# Tuning an antibody against a putative pre-16S rRNA nuclease

The target is a putative pre-16S rRNA nuclease from Gammaproteobacteria. The site is an exposed strand and the loops and helices around it, mixing hydrophobic and charged side chains. The binder is an antibody Fv. Every structure and binding outcome here is computed, not measured.

Target sequence: MENILAIDYGEKRVGLALASARSKIPTPYKTITVKSQNQLLNEIHGIIIEWNVNLIVLGIPKKNKQEKLSMKILDFSKKIKDKSKVKIEFIDEDYSSTYAESILIEQRQQGRKKKVKKEEIDRIAATIILQSWLENELL

Starting Fv: VH: EVQLLESGGGLVQPGGSLRLSCAASGLTLSKHAMTWVRQAPGKGLEWVSGIERTDIVIYYADSVKGRFTISRDNSKNTLYLQMNSLRAEDTAVYYCAKDRQRYGNLDYWGQGTLVTVSS VL: DIQMTQSPSSLSASVGDRVTITCRSSQGINNYLAWYQQKPEKAPQSLIYAASTLESGVPSRFSGSGSGTDFTLTISNLQPEDFATYYCQQTLSYPYTFGGGTKVEIK

Predicted starting complex, target first:
Amino acid sequence: MENILAIDYGEKRVGLALASARSKIPTPYKTITVKSQNQLLNEIHGIIIEWNVNLIVLGIPKKNKQEKLSMKILDFSKKIKDKSKVKIEFIDEDYSSTYAESILIEQRQQGRKKKVKKEEIDRIAATIILQSWLENELL
Amino acid sequence: EVQLLESGGGLVQPGGSLRLSCAASGLTLSKHAMTWVRQAPGKGLEWVSGIERTDIVIYYADSVKGRFTISRDNSKNTLYLQMNSLRAEDTAVYYCAKDRQRYGNLDYWGQGTLVTVSS
Amino acid sequence: DIQMTQSPSSLSASVGDRVTITCRSSQGINNYLAWYQQKPEKAPQSLIYAASTLESGVPSRFSGSGSGTDFTLTISNLQPEDFATYYCQQTLSYPYTFGGGTKVEIK
């Protein structure tokens, strides 16, 4: 079973979501706390093997003032490709964390959750990235 | 029906410039990764440049880096290749093509436009 | 850059023959390998993607196999319309390099 991994890259935390290529239902998966780039790459490689990931969807900001982050994301993508031989596709994600936060705030107002945790936002943002990519594939 | 139509080819002297256009119909260019491929007369296919769905992720072959610029105008649904500082080895038929999502192969091709660089 | 070595560079065959074309990558590319058919004076057409998946409308006499570094295009029961030049391409990592091509000619 081939799986698609979506990544919401951050310098301190990395949010992850998964979908199978068959069901195409994106699910929040994990948040990785970044201690070093080598540690991050090793954890991502392990997930690629464990889940038989054959495609990574990587969110990248559009705006020029985020240029330093975009360069880090591109460098990260090259390192994953070199290590894991997994194809990477990019998608615009300028507002995924804001949208993820608004969803969780709405759930809190409806009495579903008491607190909004940063790691939860990261996973939801990755899920939004994957959903957006899947919607384009289905067209 | 998807169609890609290249234009802007012609004869140009070394050091000159030319802009190729690729007009698309039957697809929305901004939703797809796009590629330029060239083929010198009697030779094989050479990948030239690609642009991802995000316009900020752009790649070039080393042979054209710094001289060629890929771009698109989403309001005109048109892909461009600006070619500067042209050389004799740039002589080729230039094709635009659409990348297949996920697998990256070129599933739709234009018919090509000929660029001849002659001193 | 990932180099793609395609062989043979040309071959001659008769209608009805089985022909085999090989493509090798300088490093592992998983199944990110495509095959194209190009007839004289025409644009290439996509034939196979993901190493073995036929494009819609491609006759079943075409097949692709392989993964990693070694890939094969096979044409069974060669037909007159199959005389063309065939290219492989890796689609894992930019630049998405092509093989040198294999010209299939009438004997």
């Amino acid at each position: 079973m081939e799986n698609i991994l979506a990544i919401d890259y951050g310098e301190k935390r990395v949010g992850l979501a998964l979908a199978s290529a068959r069901s195409k239902i994106p699910t929040p998966y994990k948040t990785i706390t970044v201690k070093s780039q080598n540690q991050l790459l090793n954890e991502i490689h392990g997930i690629i093997i464990e889940w038989n990931v054959n495609l990574i969807v990587l969110g990248i900001p559009k705006k020029n003032k985020q240029e330093k982050l975009s360069m880090k994301i591109l460098d990260f993508s090259k390192k994953i490709k070199d290590k894991s031989k997994v194809k990477i596709e990019f998608i615009d994600e300028d507002y995924s964390s804001t949208y993820a936060e608004s969803i969780l705030i709405e759930q809190r107002q409806q009495g579903r959750k008491k607190k909004v945790k940063k790691e939860e936002i990261d996973r939801i943002a990755a899920t939004i990235i994957l959903q957006s990519w899947l919607e384009n594939e289905l067209l | 029906e998807v169609q890609l139509l290249e234009s802007g080819g012609g004869l140009v002297q070394p050091g000159g410039s030319l802009r190729l256009s690729c007009a698309a119909s039957g697809l929305t260019l901004s939703k797809h990764a796009m590629t330029w491929v060239r083929q010198a007369p009697g030779k094989g296919l050479e990948w030239v440049s690609g642009i991802e769905r995000t316009d900020i992720v752009i790649y070039y072959a080393d042979s054209v880096k710094g001289r060629f610029t890929i771009s698109r105008d989403n309001s005109k649904n048109t892909l461009y290749l600006q070619m500067n500082s042209l050389r004799a080895e740039d002589t080729a038929v230039y094709y635009c093509a659409k990348d297949r999502q996920r697998y990256g192969n070129l599933d739709y091709w234009g018919q090509g436009t000929l660029v001849t660089v002659s001193s | 850059d990932i180099q793609m070595t395609q062989s043979p560079s040309s071959l001659s065959a008769s209608v009805g023959d089985r022909v085999t074309i090989t493509c090798r990558s300088s490093q592992g590319i998983n199944n990110y390998l495509a095959w194209y058919q190009q007839k004289p004076e025409k644009a290439p057409q996509s034939l196979i993607y993901a190493a073995s998946t036929l494009e819609s409308g491609v006759p079943s006499r075409f097949s692709g196999s392989g993964s990693g570094t070694d890939f094969t295009l096979t044409i069974s029961n060669l037909q007159p319309e199959d005389f063309a030049t065939y290219y492989c391409q890796q689609t894992l990592s930019y630049p998405y390099t092509f093989g040198g091509g294999t010209k299939v000619e009438i004997k």

Numbering runs sequentially along each chain, without an antibody scheme. Each trial is compared with the incumbent, the best design so far.

## 1. Heavy-chain Y103->D

Y103, in CDR-H3, only grazes target K87 and E89. Should the binder carry aspartate here, its predicted affinity holds roughly steady, and the incumbent stays.

D103 finds no stable partner. Hydrogen bonds to target K78 and K87 appear elsewhere while some packing disappears, perhaps an even trade.

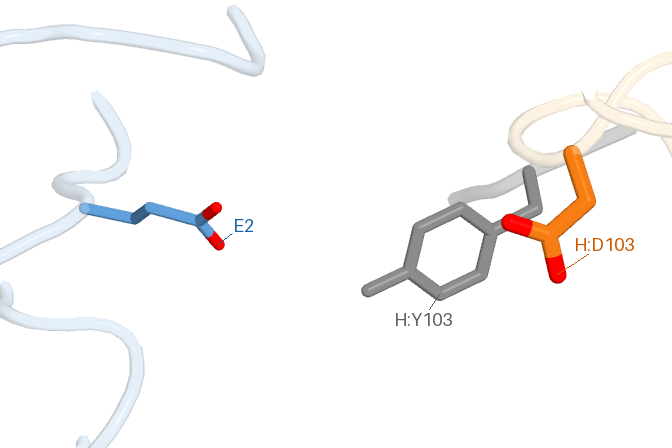
Heavy-chain Y103->D with target E2; close-ups show the old side chain in gray, the new in orange and target residues in blue. The close-ups each come from a single predicted structure, whose polar contacts are dashed; a bond that most other predictions lack is treated as absent in the text.

## 2. Heavy-chain Y103->L

The same lightly engaged tyrosine becomes leucine. Engineered into the incumbent, the swap sharply loosens predicted binding.

No reliable pose emerges, and tyrosine's faint contacts don't explain why.

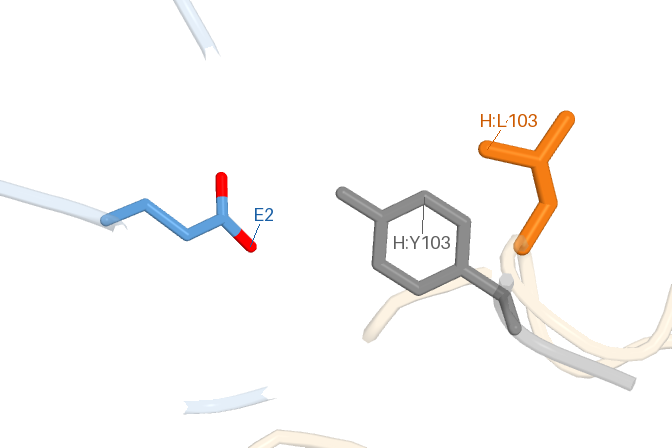
Heavy-chain Y103->L with target E2.

## 3. Light-chain S93->W

S93, in CDR-L3, brushes target K81. With tryptophan there, the binder is predicted to fall far short of the incumbent.

Its placement becomes uncertain. The bulky ring may not fit beside that lysine.

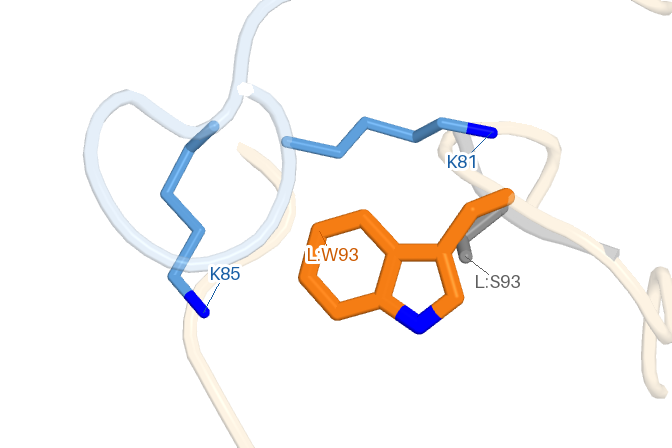
Light-chain S93->W, overlaid on the earlier pose, with target K81 and K85.

## 4. Light-chain L92->R

Neighboring L92 rests against target V86 and K87. Should it become arginine, expected affinity falls steeply.

The complex has no convincing arrangement. The swap probably sacrifices hydrophobic packing while pushing positive charge toward a lysine-rich stretch.

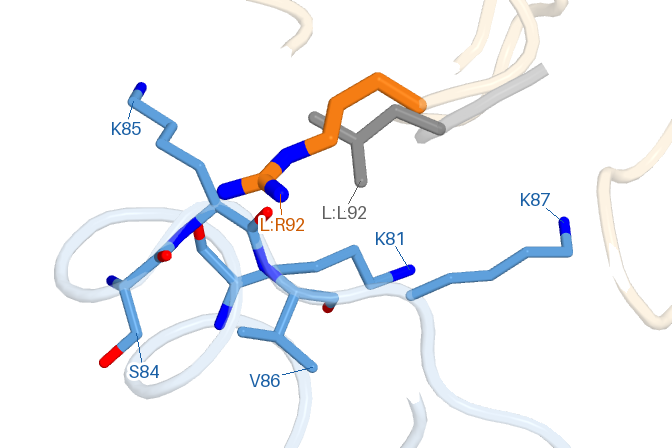
Light-chain L92->R, overlaid on the earlier pose, with target K81, S84, K85, V86 and K87.

## 5. Heavy-chain Y103->R

Arginine now replaces the tyrosine that skims target K87 and E89. The swap greatly loosens modelled binding.

No dependable pose results. Repulsion from target K87 is conceivable, but would not account for neutral leucine faring as badly.

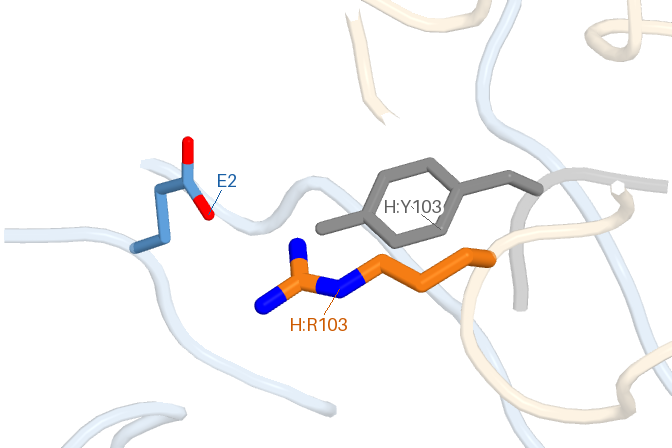
Heavy-chain Y103->R with target E2.

## 6. Heavy-chain R102->L

R102, in CDR-H3, forms a salt bridge with target E2, hydrogen-bonds to N54 and leans on L55 and W133. Its backbone also bonds to target E89. With leucine, the binder is predicted to underperform the incumbent.

L102 keeps only the contact with target L55. A short, branched side chain apparently reaches too little to repay what is lost.

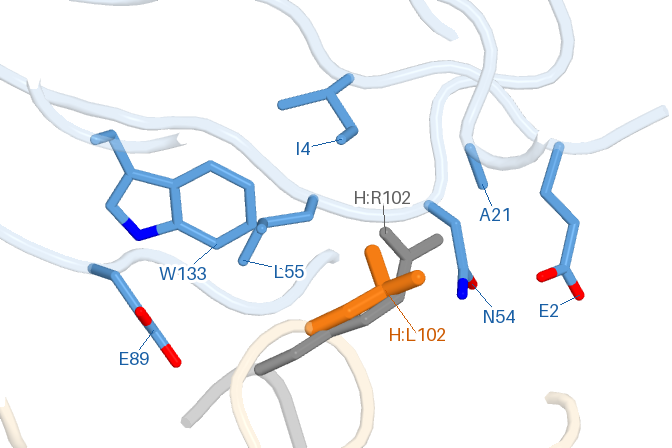
Heavy-chain R102->L with target E2, I4, A21, N54, L55, E89 and W133.

## 7. Heavy-chain R102->M

The same arginine, linked to target E2, N54, L55, E89 and W133, becomes methionine. Should the binder carry this swap, its predicted affinity rises, making it the new incumbent.

M102 gives up the salt bridge and side-chain hydrogen bond, but keeps target L55, W133 and the backbone bond to E89, and adds I4. Longer and more flexible than leucine, it likely fills this hydrophobic patch without bringing arginine's charge along.

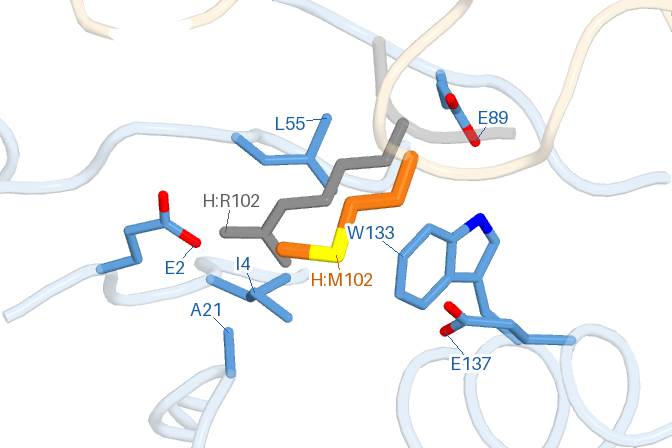
Heavy-chain R102->M with target E2, I4, A21, L55, E89, W133 and E137.

## 8. Heavy-chain E52->K and light-chain Y96->T

Heavy-chain E52, in CDR-H2, lies against target F90, while light-chain Y96, in CDR-L3, hydrogen-bonds to target K87. Together, the swaps drastically loosen computed binding.

The pose is unresolved. Threonine is probably too short for tyrosine's bond, and lysine reverses a charge, but their effects cannot be separated.

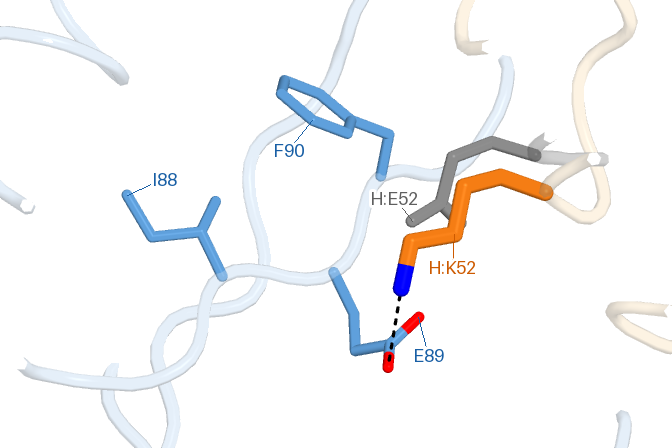
Heavy-chain E52->K with target I88, E89 and F90.

## 9. Heavy-chain R53->L and I56->V

In CDR-H2, R53 lightly touches target F90, I91, W133 and N136, and I56 contacts target I60. The doubly swapped binder is predicted to trail the incumbent badly.

It settles into no credible pose. Losing arginine's reach or trimming the isoleucine could be responsible.

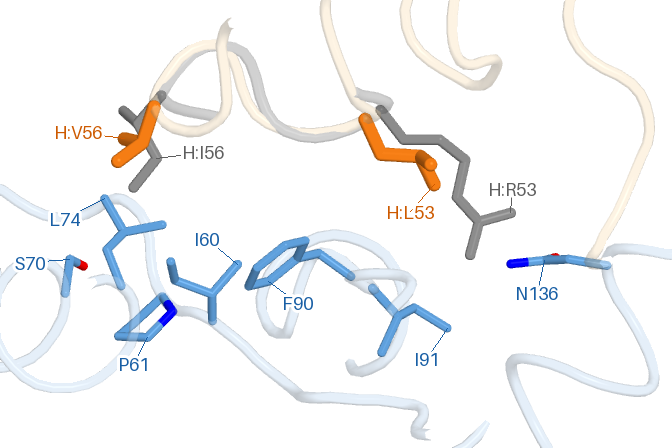
Heavy-chain R53->L and I56->V, overlaid on the earlier pose, with target I60, P61, S70, L74, F90, I91 and N136.

## 10. Heavy-chain K31->R and R53->P

K31, in CDR-H1, has no lasting target contact, and R53 skims the surface around target W133. Should the binder carry both swaps, expected affinity plunges.

No trustworthy pose appears. Proline may distort CDR-H2, though neither swap is tested alone.

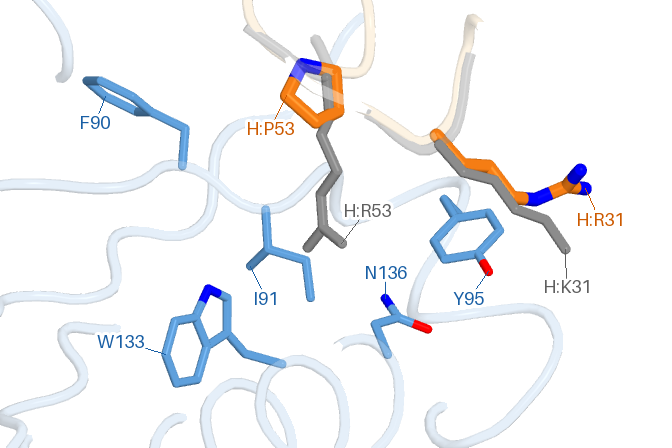
Heavy-chain K31->R and R53->P, overlaid on the earlier pose, with target F90, I91, Y95, W133 and N136.

## 11. Light-chain S93->D

In the current incumbent, S93 has no consistent target partner. Engineered in, aspartate tightens predicted binding and joins heavy-chain M102 in the new incumbent.

D93 forms a salt bridge with target K81. A compact acid seems to complement the lysine where tryptophan offered only bulk.

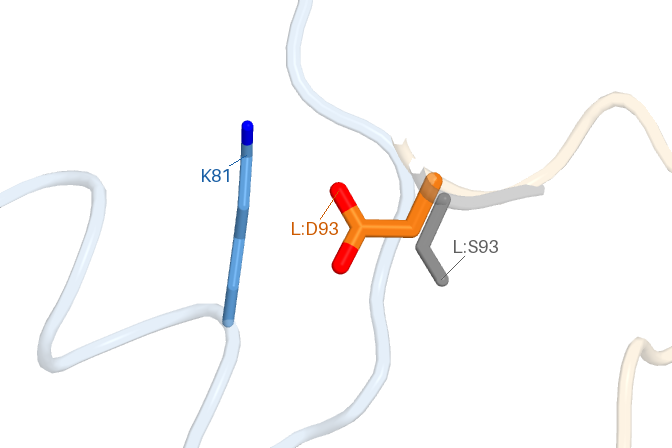
Light-chain S93->D with target K81.

## 12. Heavy-chain I56->V and light-chain Y94->R

Heavy-chain I56 now sits against target I60 and K63, while light-chain Y94, in CDR-L3, makes no regular contact. With both swaps, the binder is predicted to outperform the incumbent, and both carry forward.

Light-chain R94 forms a salt bridge with target E89, and heavy-chain V56 touches target I60, K62 and K63. Heavy-chain E52 gains a hydrogen bond to the target F90 backbone but approaches the like-charged E89, while heavy-chain Q101 loses its bond to target W133. The salt bridge is a plausible contributor, though neither swap is isolated.

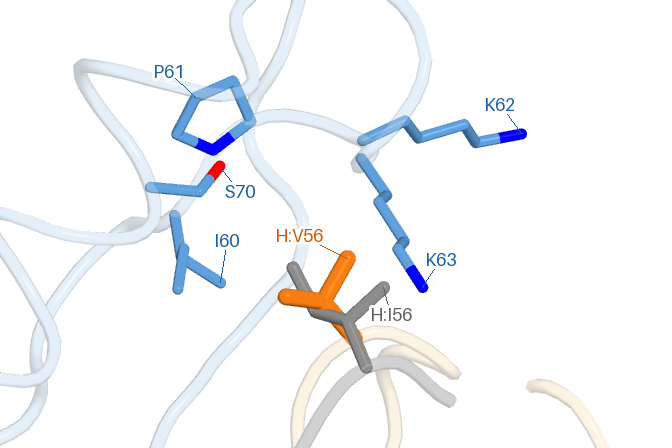
Heavy-chain I56->V with target I60, P61, K62, K63 and S70.

## 13. Heavy-chain Q101->H

Q101, in CDR-H3, hydrogen-bonds to target E89 and nestles against it and W133. Should it become histidine, predicted affinity falls.

H101 leaves target E89, bonding to the W133 backbone and touching W133 and E137. Heavy-chain E52 loses its bond to target F90, and light-chain R94 nears positive target K87. Glutamine may help hold the polar network along the strand together.

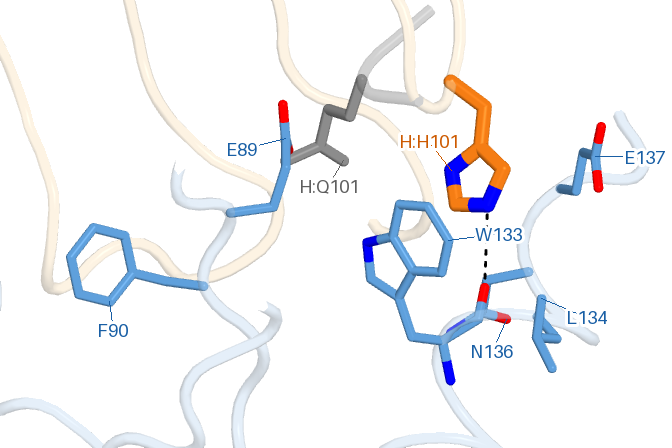
Heavy-chain Q101->H with target E89, F90, W133, L134, N136 and E137.

## 14. Heavy-chain Y103->F

Y103 now grazes target E2 and K87, and phenylalanine removes only its hydroxyl. The swap severely loosens modelled binding.

F103 still brushes target K87, but the pose shifts, costing heavy-chain E52 its bond to target F90 and heavy-chain K98 its contact with target L138. Tyrosine and aspartate both have a side-chain oxygen that leucine, arginine and phenylalanine lack. That may matter, though no contact demonstrates it.

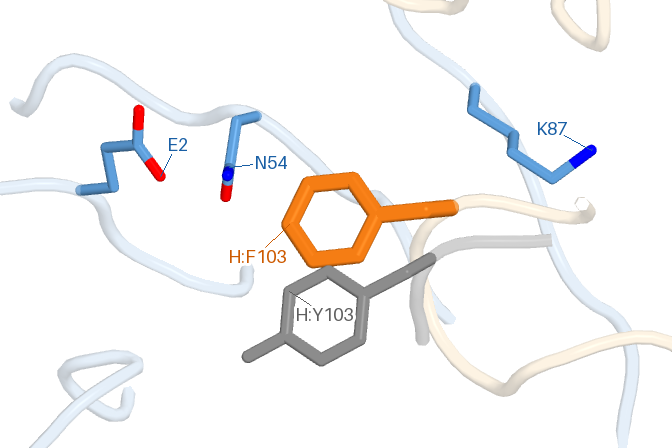
Heavy-chain Y103->F with target E2, N54 and K87.

## 15. Heavy-chain R53->V

R53 now lies along target W133 and hydrogen-bonds to its backbone. With valine, the binder is predicted to do far worse than the incumbent.

No clear pose survives. Valine lacks arginine's length and side-chain hydrogen bonding, as did leucine and proline, so those features are probably needed.

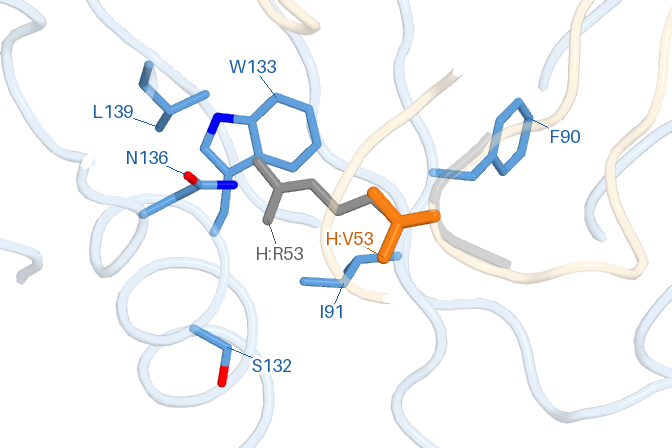
Heavy-chain R53->V, overlaid on the earlier pose, with target F90, I91, S132, W133, N136 and L139.

## 16. Heavy-chain V57->L

V57, in CDR-H2, tucks against target I60 and F90. Should the binder carry leucine here, its expected affinity drops.

L57 keeps target F90 but trades I60 for L74. Heavy-chain E52 loses its hold on target E89 and F90, despite new contacts elsewhere with target N136 and L139. The larger side chain may nudge the loop off the strand.

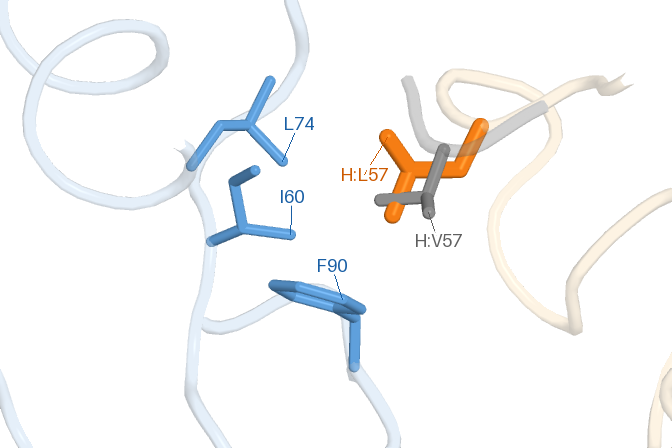
Heavy-chain V57->L with target I60, L74 and F90.

## What this target wants

The best design comes from trial 12 and carries heavy-chain I56->V and R102->M with light-chain S93->D and Y94->R. It is predicted to bind far better than the start, with moderate confidence in the modelled interface.

Final Fv: VH: EVQLLESGGGLVQPGGSLRLSCAASGLTLSKHAMTWVRQAPGKGLEWVSGIERTDVVIYYADSVKGRFTISRDNSKNTLYLQMNSLRAEDTAVYYCAKDRQMYGNLDYWGQGTLVTVSS VL: DIQMTQSPSSLSASVGDRVTITCRSSQGINNYLAWYQQKPEKAPQSLIYAASTLESGVPSRFSGSGSGTDFTLTISNLQPEDFATYYCQQTLDRPYTFGGGTKVEIK

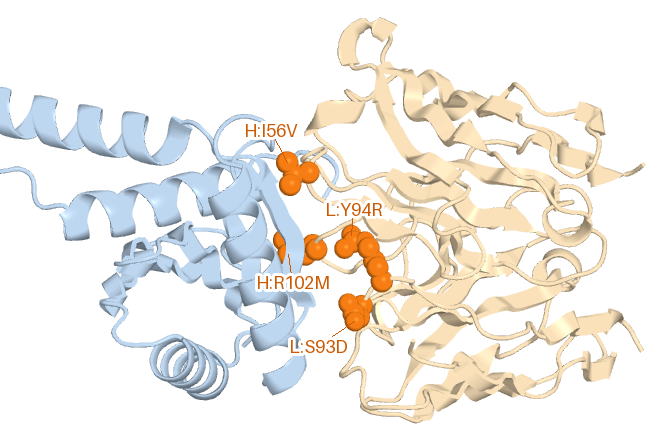
The final complex, with the target pale blue, the binder pale orange and side chains changed from the start as orange spheres.

On the heavy chain, the predictions favor a long, flexible hydrophobe at 102 for target I4 and L55, and compact side chains at 54, 56 and 57 around target I60 and F90. They also favor keeping Q101 for target E89, R53 for target W133, and Y103 despite its sparse contacts.

On the light chain, they favor hydrophobic L92 against target V86 and K87, and an acid at 93 facing target K81. Target E89 pairs with light-chain R94 and Y96, though evidence for each comes only from paired swaps.

The predictions disfavor positive charge at light-chain 92 and bulk at 93. On the heavy chain, they argue against leucine at 57 or 102, histidine at 101, short hydrophobes at 53, and leucine, arginine or even phenylalanine at 103.